# An antibody Fv against an ABM domain-containing protein

The target is an ABM domain-containing protein from Micrococcales, and the sequence used may represent just one of its domains. The binder is an antibody Fv, with VH and VL each numbered sequentially.

Target: MPQPDVTVVRVVPQPGRTEAVLAVMREVVPIIHEEDGNLLYTVNVEANGDIWFVEKWASREHADRHGRESSVIPILVERTTHLMQGPPEIHSLVPVPIGGAKGAL

Starting design: VH: EVQLQQSGAELVKPGASVKLSCTASGFTYRYEFTHWVKQRPEQGLEWIGRIFPERGLTKYDPKFQGKATITADTSSNSAYLQLSSLTSEDTAVYYCSRSEWTPILAYWGQGTLVTVSA VL: DIQMTQSPSSLSASLGGKVTITCKASQDIERNLAWYQHKPGKGPRLLIHYASNLQPGIPSRFSGSGSGRDYSFSISNLEPEDIATYYCLQTLSLLTFGGGTKLEIK

The starting Fv covers a helical stretch of the target and the loop that follows it. VH Trp101, in CDR-H3, nestles among target Leu76, Val77, Thr81 and Pro88 and hydrogen-bonds to Thr80. VH Phe33 and Phe52 also meet Val77, while VH Arg55 hydrogen-bonds to the backbone of target Arg68 and Ser70. VL reaches a separate target loop carrying Gln14, Pro15 and Arg17.

All structures and effects here come from comparing computed models, not from measurement. Each round edits the parent, the best design up to that point.

## Round 1: VL Tyr50Pro

VL Tyr50Pro is predicted to weaken binding. The CDR-L2 tyrosine lies against target Gln14 and Pro15, whereas the proline variant cannot be placed reliably. Proline removes the aromatic surface and constrains the backbone, and either could matter. The starting design remains the parent.

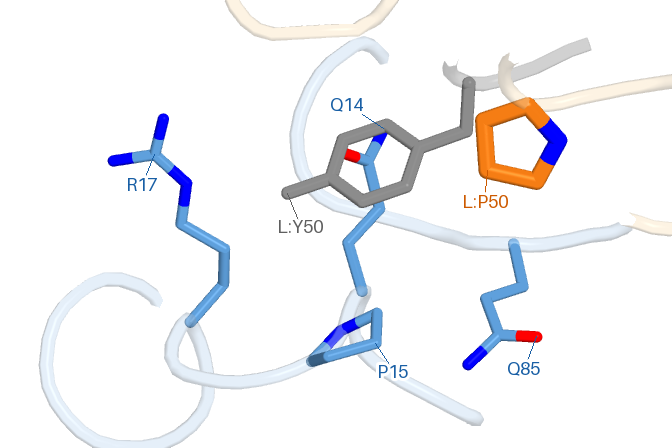
VL Tyr50Pro near target Gln14, Pro15 and Arg17, with the old side chain gray, the new one orange and target residues blue. These views use one predicted model apiece and draw its polar contacts as dashes; the text follows the consensus of the predictions, so the two can differ.

## Round 2: VH Tyr31Phe/VL Tyr50Asp

VH Tyr31Phe/VL Tyr50Asp underperforms in silico and is dropped. VH Tyr31, in CDR-H1, rests on target Ile90 and loses only its hydroxyl, while VL Tyr50 trades its ring for a short acid. The second change is chemically harsher, but the variant's placement is uncertain and neither edit can be singled out.

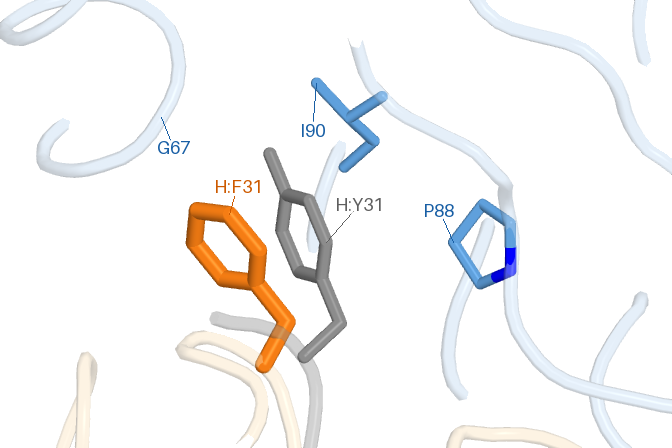
VH Tyr31Phe near target Gly67, Pro88 and Ile90, with the variant overlaid on the parent's pose.

## Round 3: VH Tyr31Arg/Arg50Pro

The calculation disfavors VH Tyr31Arg/Arg50Pro, so the parent stands. One edit puts a charge where a ring met target Ile90. The other replaces a CDR-H2 arginine that only grazes target Val77 and Thr81 with a proline, which might disturb the local backbone. No trustworthy binding geometry emerges to test either idea.

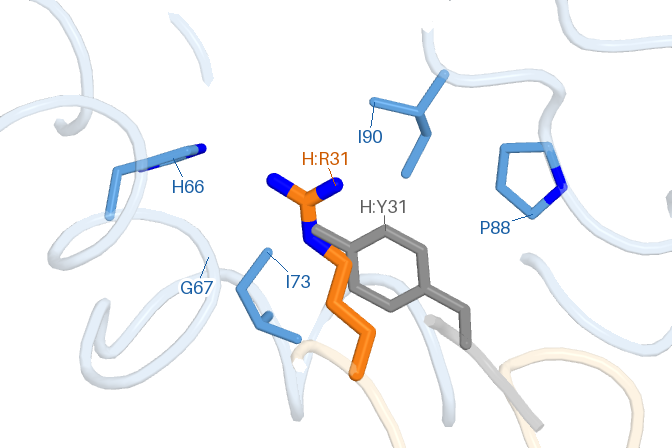
VH Tyr31Arg near target His66, Gly67, Ile73, Pro88 and Ile90.

## Round 4: VH Ile104Tyr

VH Ile104Tyr is predicted to strengthen binding greatly. The CDR-H3 isoleucine hardly reaches target Gln85, but the longer tyrosine hydrogen-bonds to target Gln14. Neighboring VH Pro103 also settles against target His82, although VH Arg55 lets go of Pro74. Extra reach with a polar tip appears to suit this glutamine-lined edge. The variant becomes the parent.

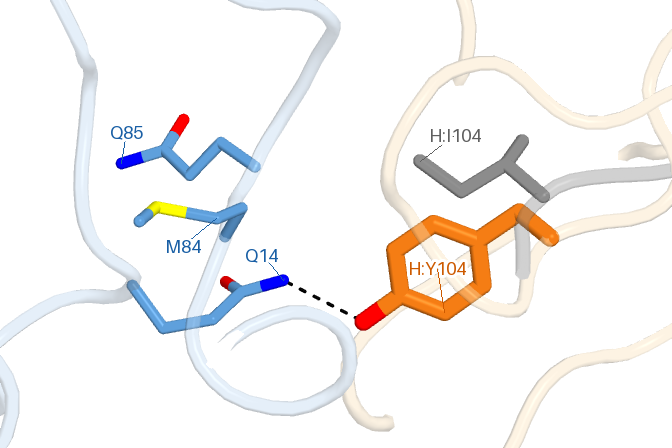
VH Ile104Tyr beside target Gln14, Met84 and Gln85.

## Round 5: VH Tyr31Asn/VL Tyr50Met

With VH Tyr31Asn/VL Tyr50Met the modelled interaction gets weaker, and both edits are discarded. VH Asn31 touches target Pro88 in place of Ile90. VL Met50 keeps contact with target Gln14 but gives up Pro15 and the hydrogen bond that the parent's tyrosine now makes to Arg17. Methionine offers neither a flat face nor a hydroxyl, though the loss may come from either site.

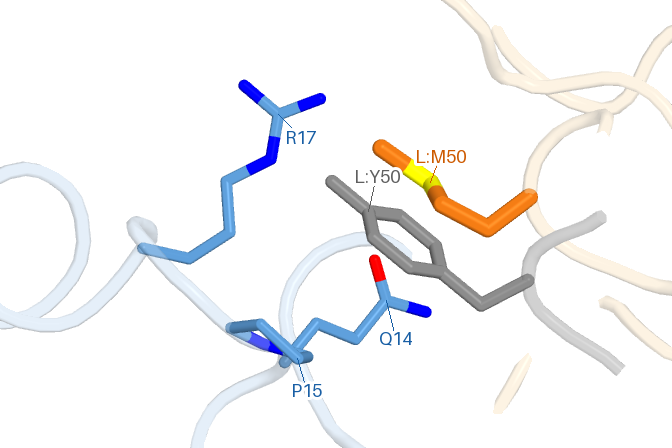
VL Tyr50Met beside target Gln14, Pro15 and Arg17.

## Round 6: VH Phe33Tyr/Thr102Ile

VH Phe33Tyr/Thr102Ile is predicted to be very harmful and is not kept. In the parent, Phe33 covers target Val77 and Thr81, and Thr102 lies along target Met84 and Gly86. Both replacements are larger, so crowding is plausible, but the modelled complex is too uncertain to show it.

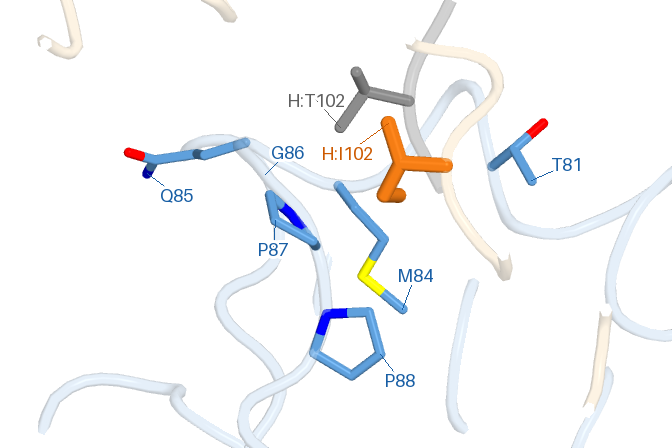
VH Thr102Ile near target Thr81 and the loop from Met84 to Pro88.

## Round 7: VH Thr102Val

VH Thr102Val underperforms the parent in silico and is set aside. Valine has nearly the shape of threonine, with a methyl for the hydroxyl, and still meets target Met84 and Gly86. Elsewhere, VH Pro103 loses target His82 and VH Arg55 regains Pro74. A small adjustment of CDR-H3 may be responsible, since the contacts at position 102 do not explain the decline.

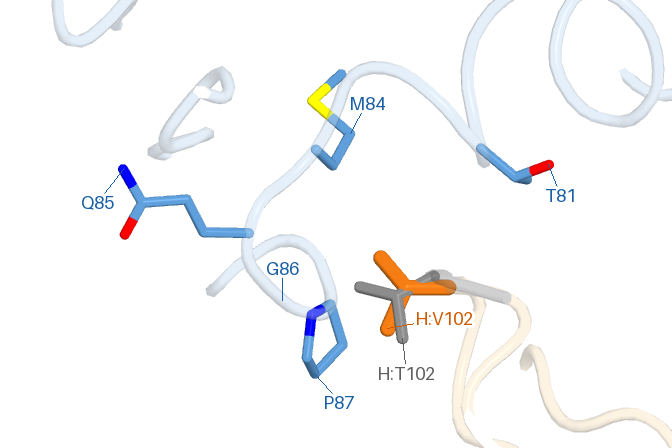
VH Thr102Val beside target Met84, Gln85, Gly86 and Pro87.

## Round 8: VL Glu30Asp

VL Glu30Asp is disfavored by the calculation, leaving the parent unchanged. The shorter CDR-L1 acid preserves the salt bridge with target Arg17. Across the interface, VH Arg30 comes near target Arg60, a potentially repulsive pairing. The cause is unclear, but keeping a salt bridge does not guarantee an equivalent design.

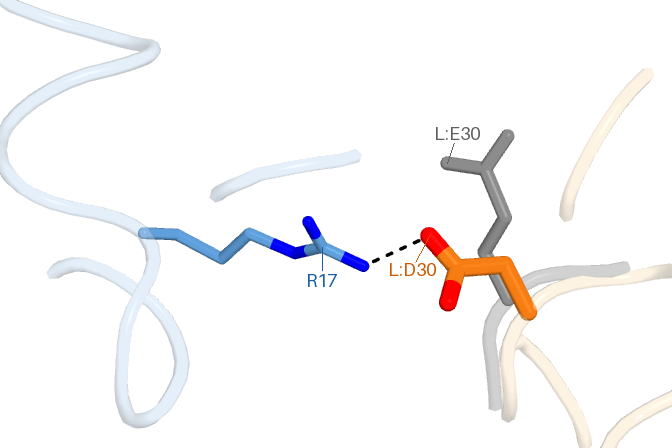
VL Glu30Asp opposite target Arg17.

## Round 9: VL His49Tyr

VL His49Tyr is predicted to weaken binding and goes no further. This framework histidine skims target Gln14, and the tyrosine instead skims Gln85. The larger ring finds no substantial contact, and these marginal touches do not account for the result.

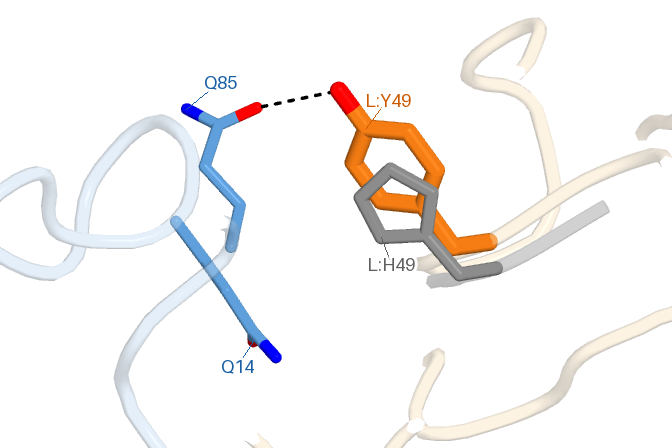
VL His49Tyr near target Gln14 and Gln85.

## Round 10: VH Tyr29Pro/Phe33Trp/Phe52Trp

VH Tyr29Pro/Phe33Trp/Phe52Trp underperforms by a wide margin in silico, and the parent is retained. In CDR-H1, Tyr29 lies against target Pro87 and Pro88 and hydrogen-bonds to the Pro88 backbone, while proline makes no lasting contact. Trp33 keeps target Val77 but loses Thr81, and Trp52 spreads from Val77 onto Ile73 and Pro74.

Meanwhile VH Trp101 loses target Leu76 and its hydrogen bond to Thr80, and VH Glu100 loses Pro87. The added bulk, the missing tyrosine or both seem to unseat CDR-H3.

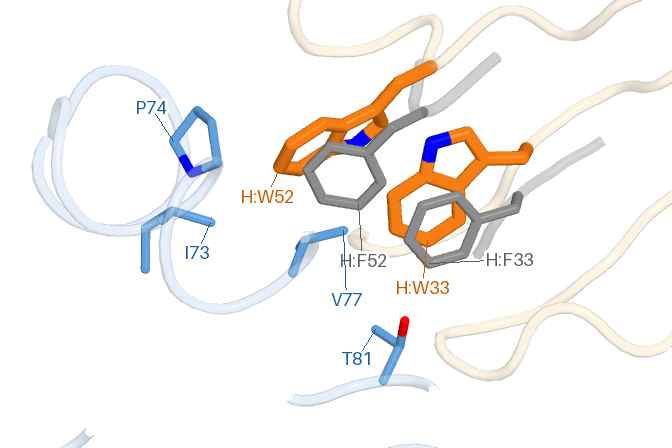
VH Phe52Trp and Phe33Trp beside target Ile73, Pro74, Val77 and Thr81.

## Round 11: VH Phe33Glu

VH Phe33Glu makes the modelled interaction much weaker and is rejected. Glutamate still touches target Val77 but not Thr81. The Fv repositions, and VH Arg55 loses its contacts with target Arg68 and Glu69, including the backbone hydrogen bond to Arg68. A carboxylate against valine probably pays for shedding water without finding a partner.

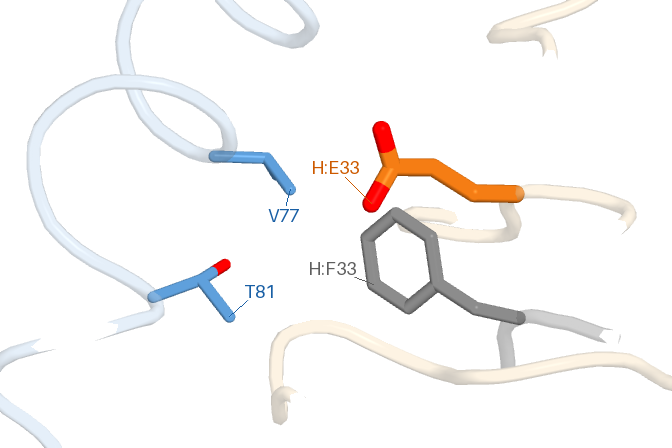
VH Phe33Glu beside target Val77 and Thr81.

## Round 12: VH Tyr31Arg/VL Tyr50Gly

The calculation strongly disfavors VH Tyr31Arg/VL Tyr50Gly, and neither edit is kept. VH Arg31 maintains contact with target Ile90, but VL Gly50 forfeits the tyrosine's hold on Gln14, Pro15 and Arg17. VH Thr102 also loses target Met84. The missing VL ring is the most visible loss, although the arginine may contribute.

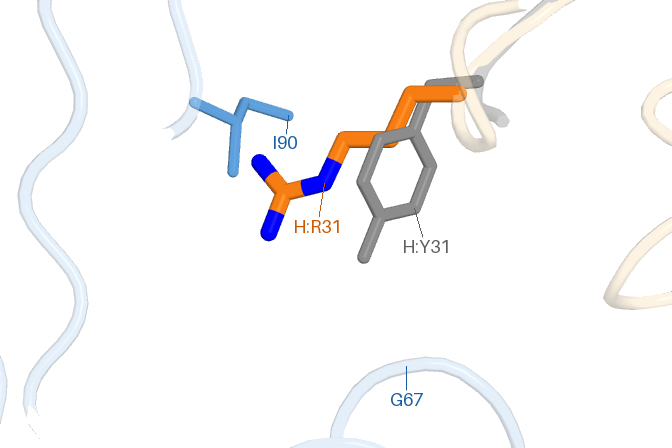
VH Tyr31Arg beside target Gly67 and Ile90.

## Round 13: VH Leu57Ala

VH Leu57Ala is predicted to weaken binding sharply, so leucine stays. This CDR-H2 side chain leans on target Pro74, which alanine no longer holds. The Fv slides into a different position, separating VH Tyr31 from target Ile90 and VH Phe33 from Thr81, and breaking the hydrogen bond from VH Arg55 to the Arg68 backbone. A modest hydrophobic contact seems to brace the wider interface.

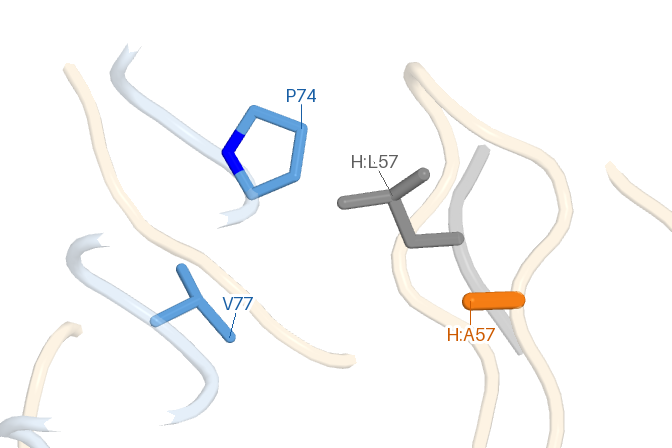
VH Leu57Ala near target Pro74 and Val77.

## Round 14: VH Glu54Leu/Thr102Val

VH Glu54Leu/Thr102Val outperforms the parent in silico. In CDR-H2, Glu54 only brushes target Gly67 and Arg68, whereas leucine rests against Arg68, whose side chain has a sizeable nonpolar stem. Val102 meets target Gly86 and Pro87, where threonine met Met84 and Gly86. VL Glu30 also fits more closely against target Arg17.

Thr102Val alone was disfavored on this same parent, so the gain probably comes from Leu54 or from the combination. Both edits pass into the new parent.

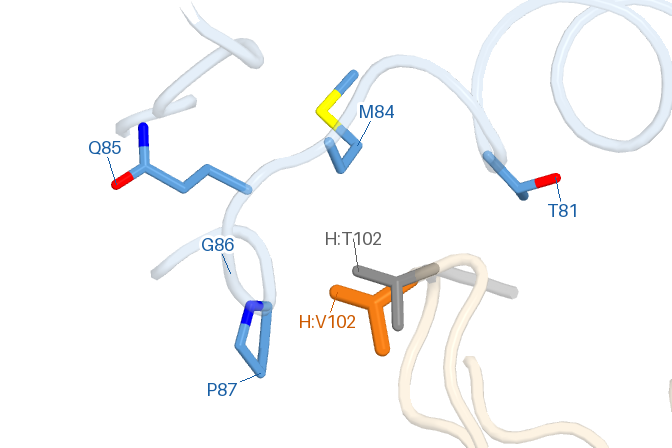
VH Thr102Val alongside target Thr81, Met84, Gly86 and Pro87.

## Round 15: VH Glu100Tyr/Tyr104Phe

VH Glu100Tyr/Tyr104Phe is predicted to be severely harmful and is abandoned. In this parent, Tyr104 hydrogen-bonds to the backbone of target Gln85, which phenylalanine cannot do. Tyr100 touches target Pro88, where glutamate touched Pro87. The Fv moves, costing VH Tyr29 its hydrogen bond to Pro88 and VH Leu57 its contact with Pro74. The result fits a role for the Tyr104 hydroxyl, but bulk at position 100 could also explain it.

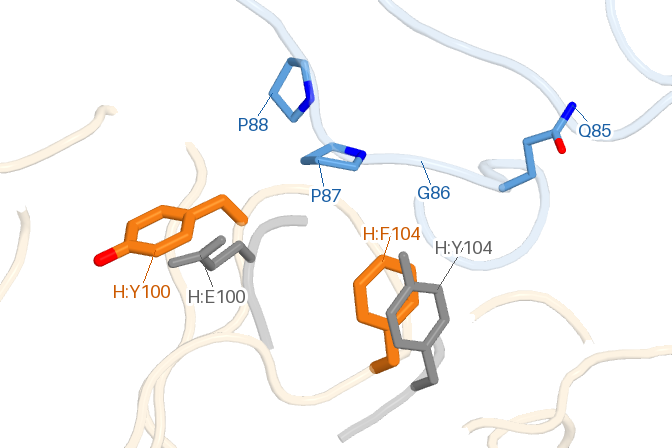
VH Tyr104Phe and Glu100Tyr beside target Gln85, Gly86, Pro87 and Pro88.

## Round 16: VH Leu57Met

VH Leu57Met is predicted to be harmless, with no clear gain, and the parent keeps leucine. Methionine covers target Pro74 as leucine does. Taken with the alanine result, this suggests that nonpolar reach matters more here than exact shape.

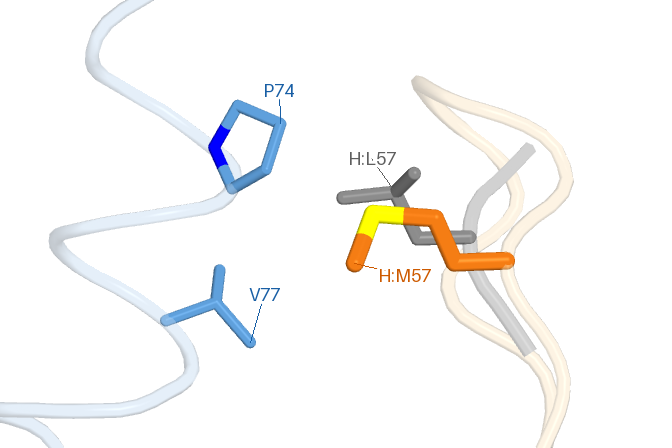
VH Leu57Met beside target Pro74 and Val77.

## Round 17: VH Pro103Leu/VL Glu30Tyr

With VH Pro103Leu/VL Glu30Tyr the modelled interaction gets far weaker, and the parent is unchanged. VH Leu103 meets target Thr81, Gly86 and Pro87 in place of His82. VL Tyr30 gives up the salt bridge with target Arg17 for a faint touch on Gln14. The Fv reorients, and VH Arg55 loses its hydrogen bond to the target Ser70 backbone. Either a more flexible CDR-H3 or the lost charge pair could be responsible.

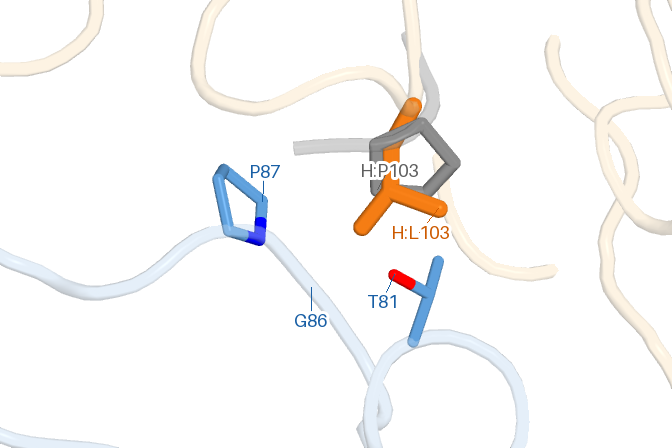
VH Pro103Leu near target Thr81, Gly86 and Pro87, with the parent overlaid on the new pose.

## Round 18: VH Arg30Ile/Phe33Leu/Phe52Leu

VH Arg30Ile/Phe33Leu/Phe52Leu is predicted to strengthen binding. In the parent, Arg30 forms a salt bridge and a backbone hydrogen bond with target Asp64, but also sits near the positive Arg68. Isoleucine removes both attraction and repulsion, and only grazes target Ile90. Leu33 and Leu52 keep target Val77 while releasing Thr81 and Ile73, respectively.

VH Arg50 now forms a salt bridge with target Glu78, VH Lys59 lies closer against that glutamate, and VL Glu30 gains a backbone hydrogen bond with target Arg17. Smaller side chains may let the surfaces settle together, though no edit is tested alone. All three are carried forward.

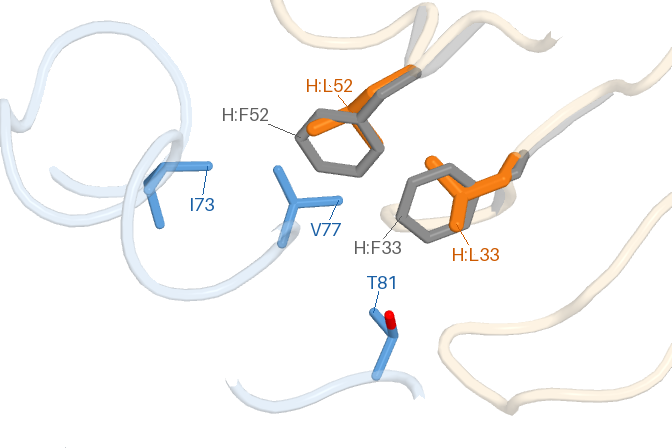
VH Phe52Leu and Phe33Leu beside target Ile73, Val77 and Thr81.

## The final design

The round 18 variant is the best overall, with a confidently modelled interface and much stronger predicted binding than the start. It carries VH Arg30Ile/Phe33Leu/Phe52Leu/Glu54Leu/Thr102Val/Ile104Tyr and an unchanged VL.

Final design: VH: EVQLQQSGAELVKPGASVKLSCTASGFTYIYELTHWVKQRPEQGLEWIGRILPLRGLTKYDPKFQGKATITADTSSNSAYLQLSSLTSEDTAVYYCSRSEWVPYLAYWGQGTLVTVSA VL: DIQMTQSPSSLSASLGGKVTITCKASQDIERNLAWYQHKPGKGPRLLIHYASNLQPGIPSRFSGSGSGRDYSFSISNLEPEDIATYYCLQTLSLLTFGGGTKLEIK

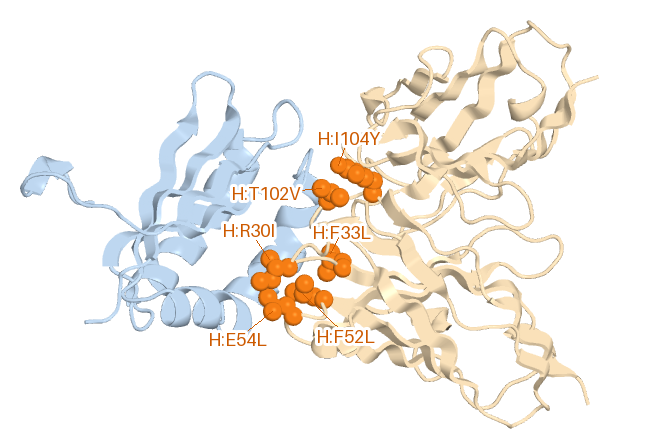
The whole final complex, with the target pale blue, the binder pale orange and side chains that differ from the start as orange spheres.

## What this target wants from a binder

The predictions favor nonpolar cover for the target helix: leucines at VH 33 and 52 against Val77, and leucine or methionine at VH 57 against Pro74. The best model also has VH Leu54 by target Gly67. VH Trp101 sits at the center and VH Arg55 grips the target backbone, although neither is tested by an edit.

Around this core, the calculation favors tyrosines. The clearest case is VH Tyr104, whose hydroxyl can reach target Gln14 or the Gln85 backbone. VL Tyr50 serves target Gln14, Pro15 and Arg17, while VH Tyr29 and Tyr31 cover Pro87, Pro88 and Ile90, though the evidence for these VH CDR-H1 positions comes from combined edits. Charges are favored where they have partners: VL Glu30 with target Arg17, and VH Arg50 and Lys59 with target Glu78.

The predictions argue against an acid at VH 33, a very short side chain at VH 57, a shorter acid at VL 30, tyrosine at VL 49 and loss of the ring at VL 50. Larger aromatics facing Val77 and new prolines in the CDRs also appear only in disfavored variants. Valine at VH 102 is favored only in company with Leu54, so an edit is best judged together with the rest of the design.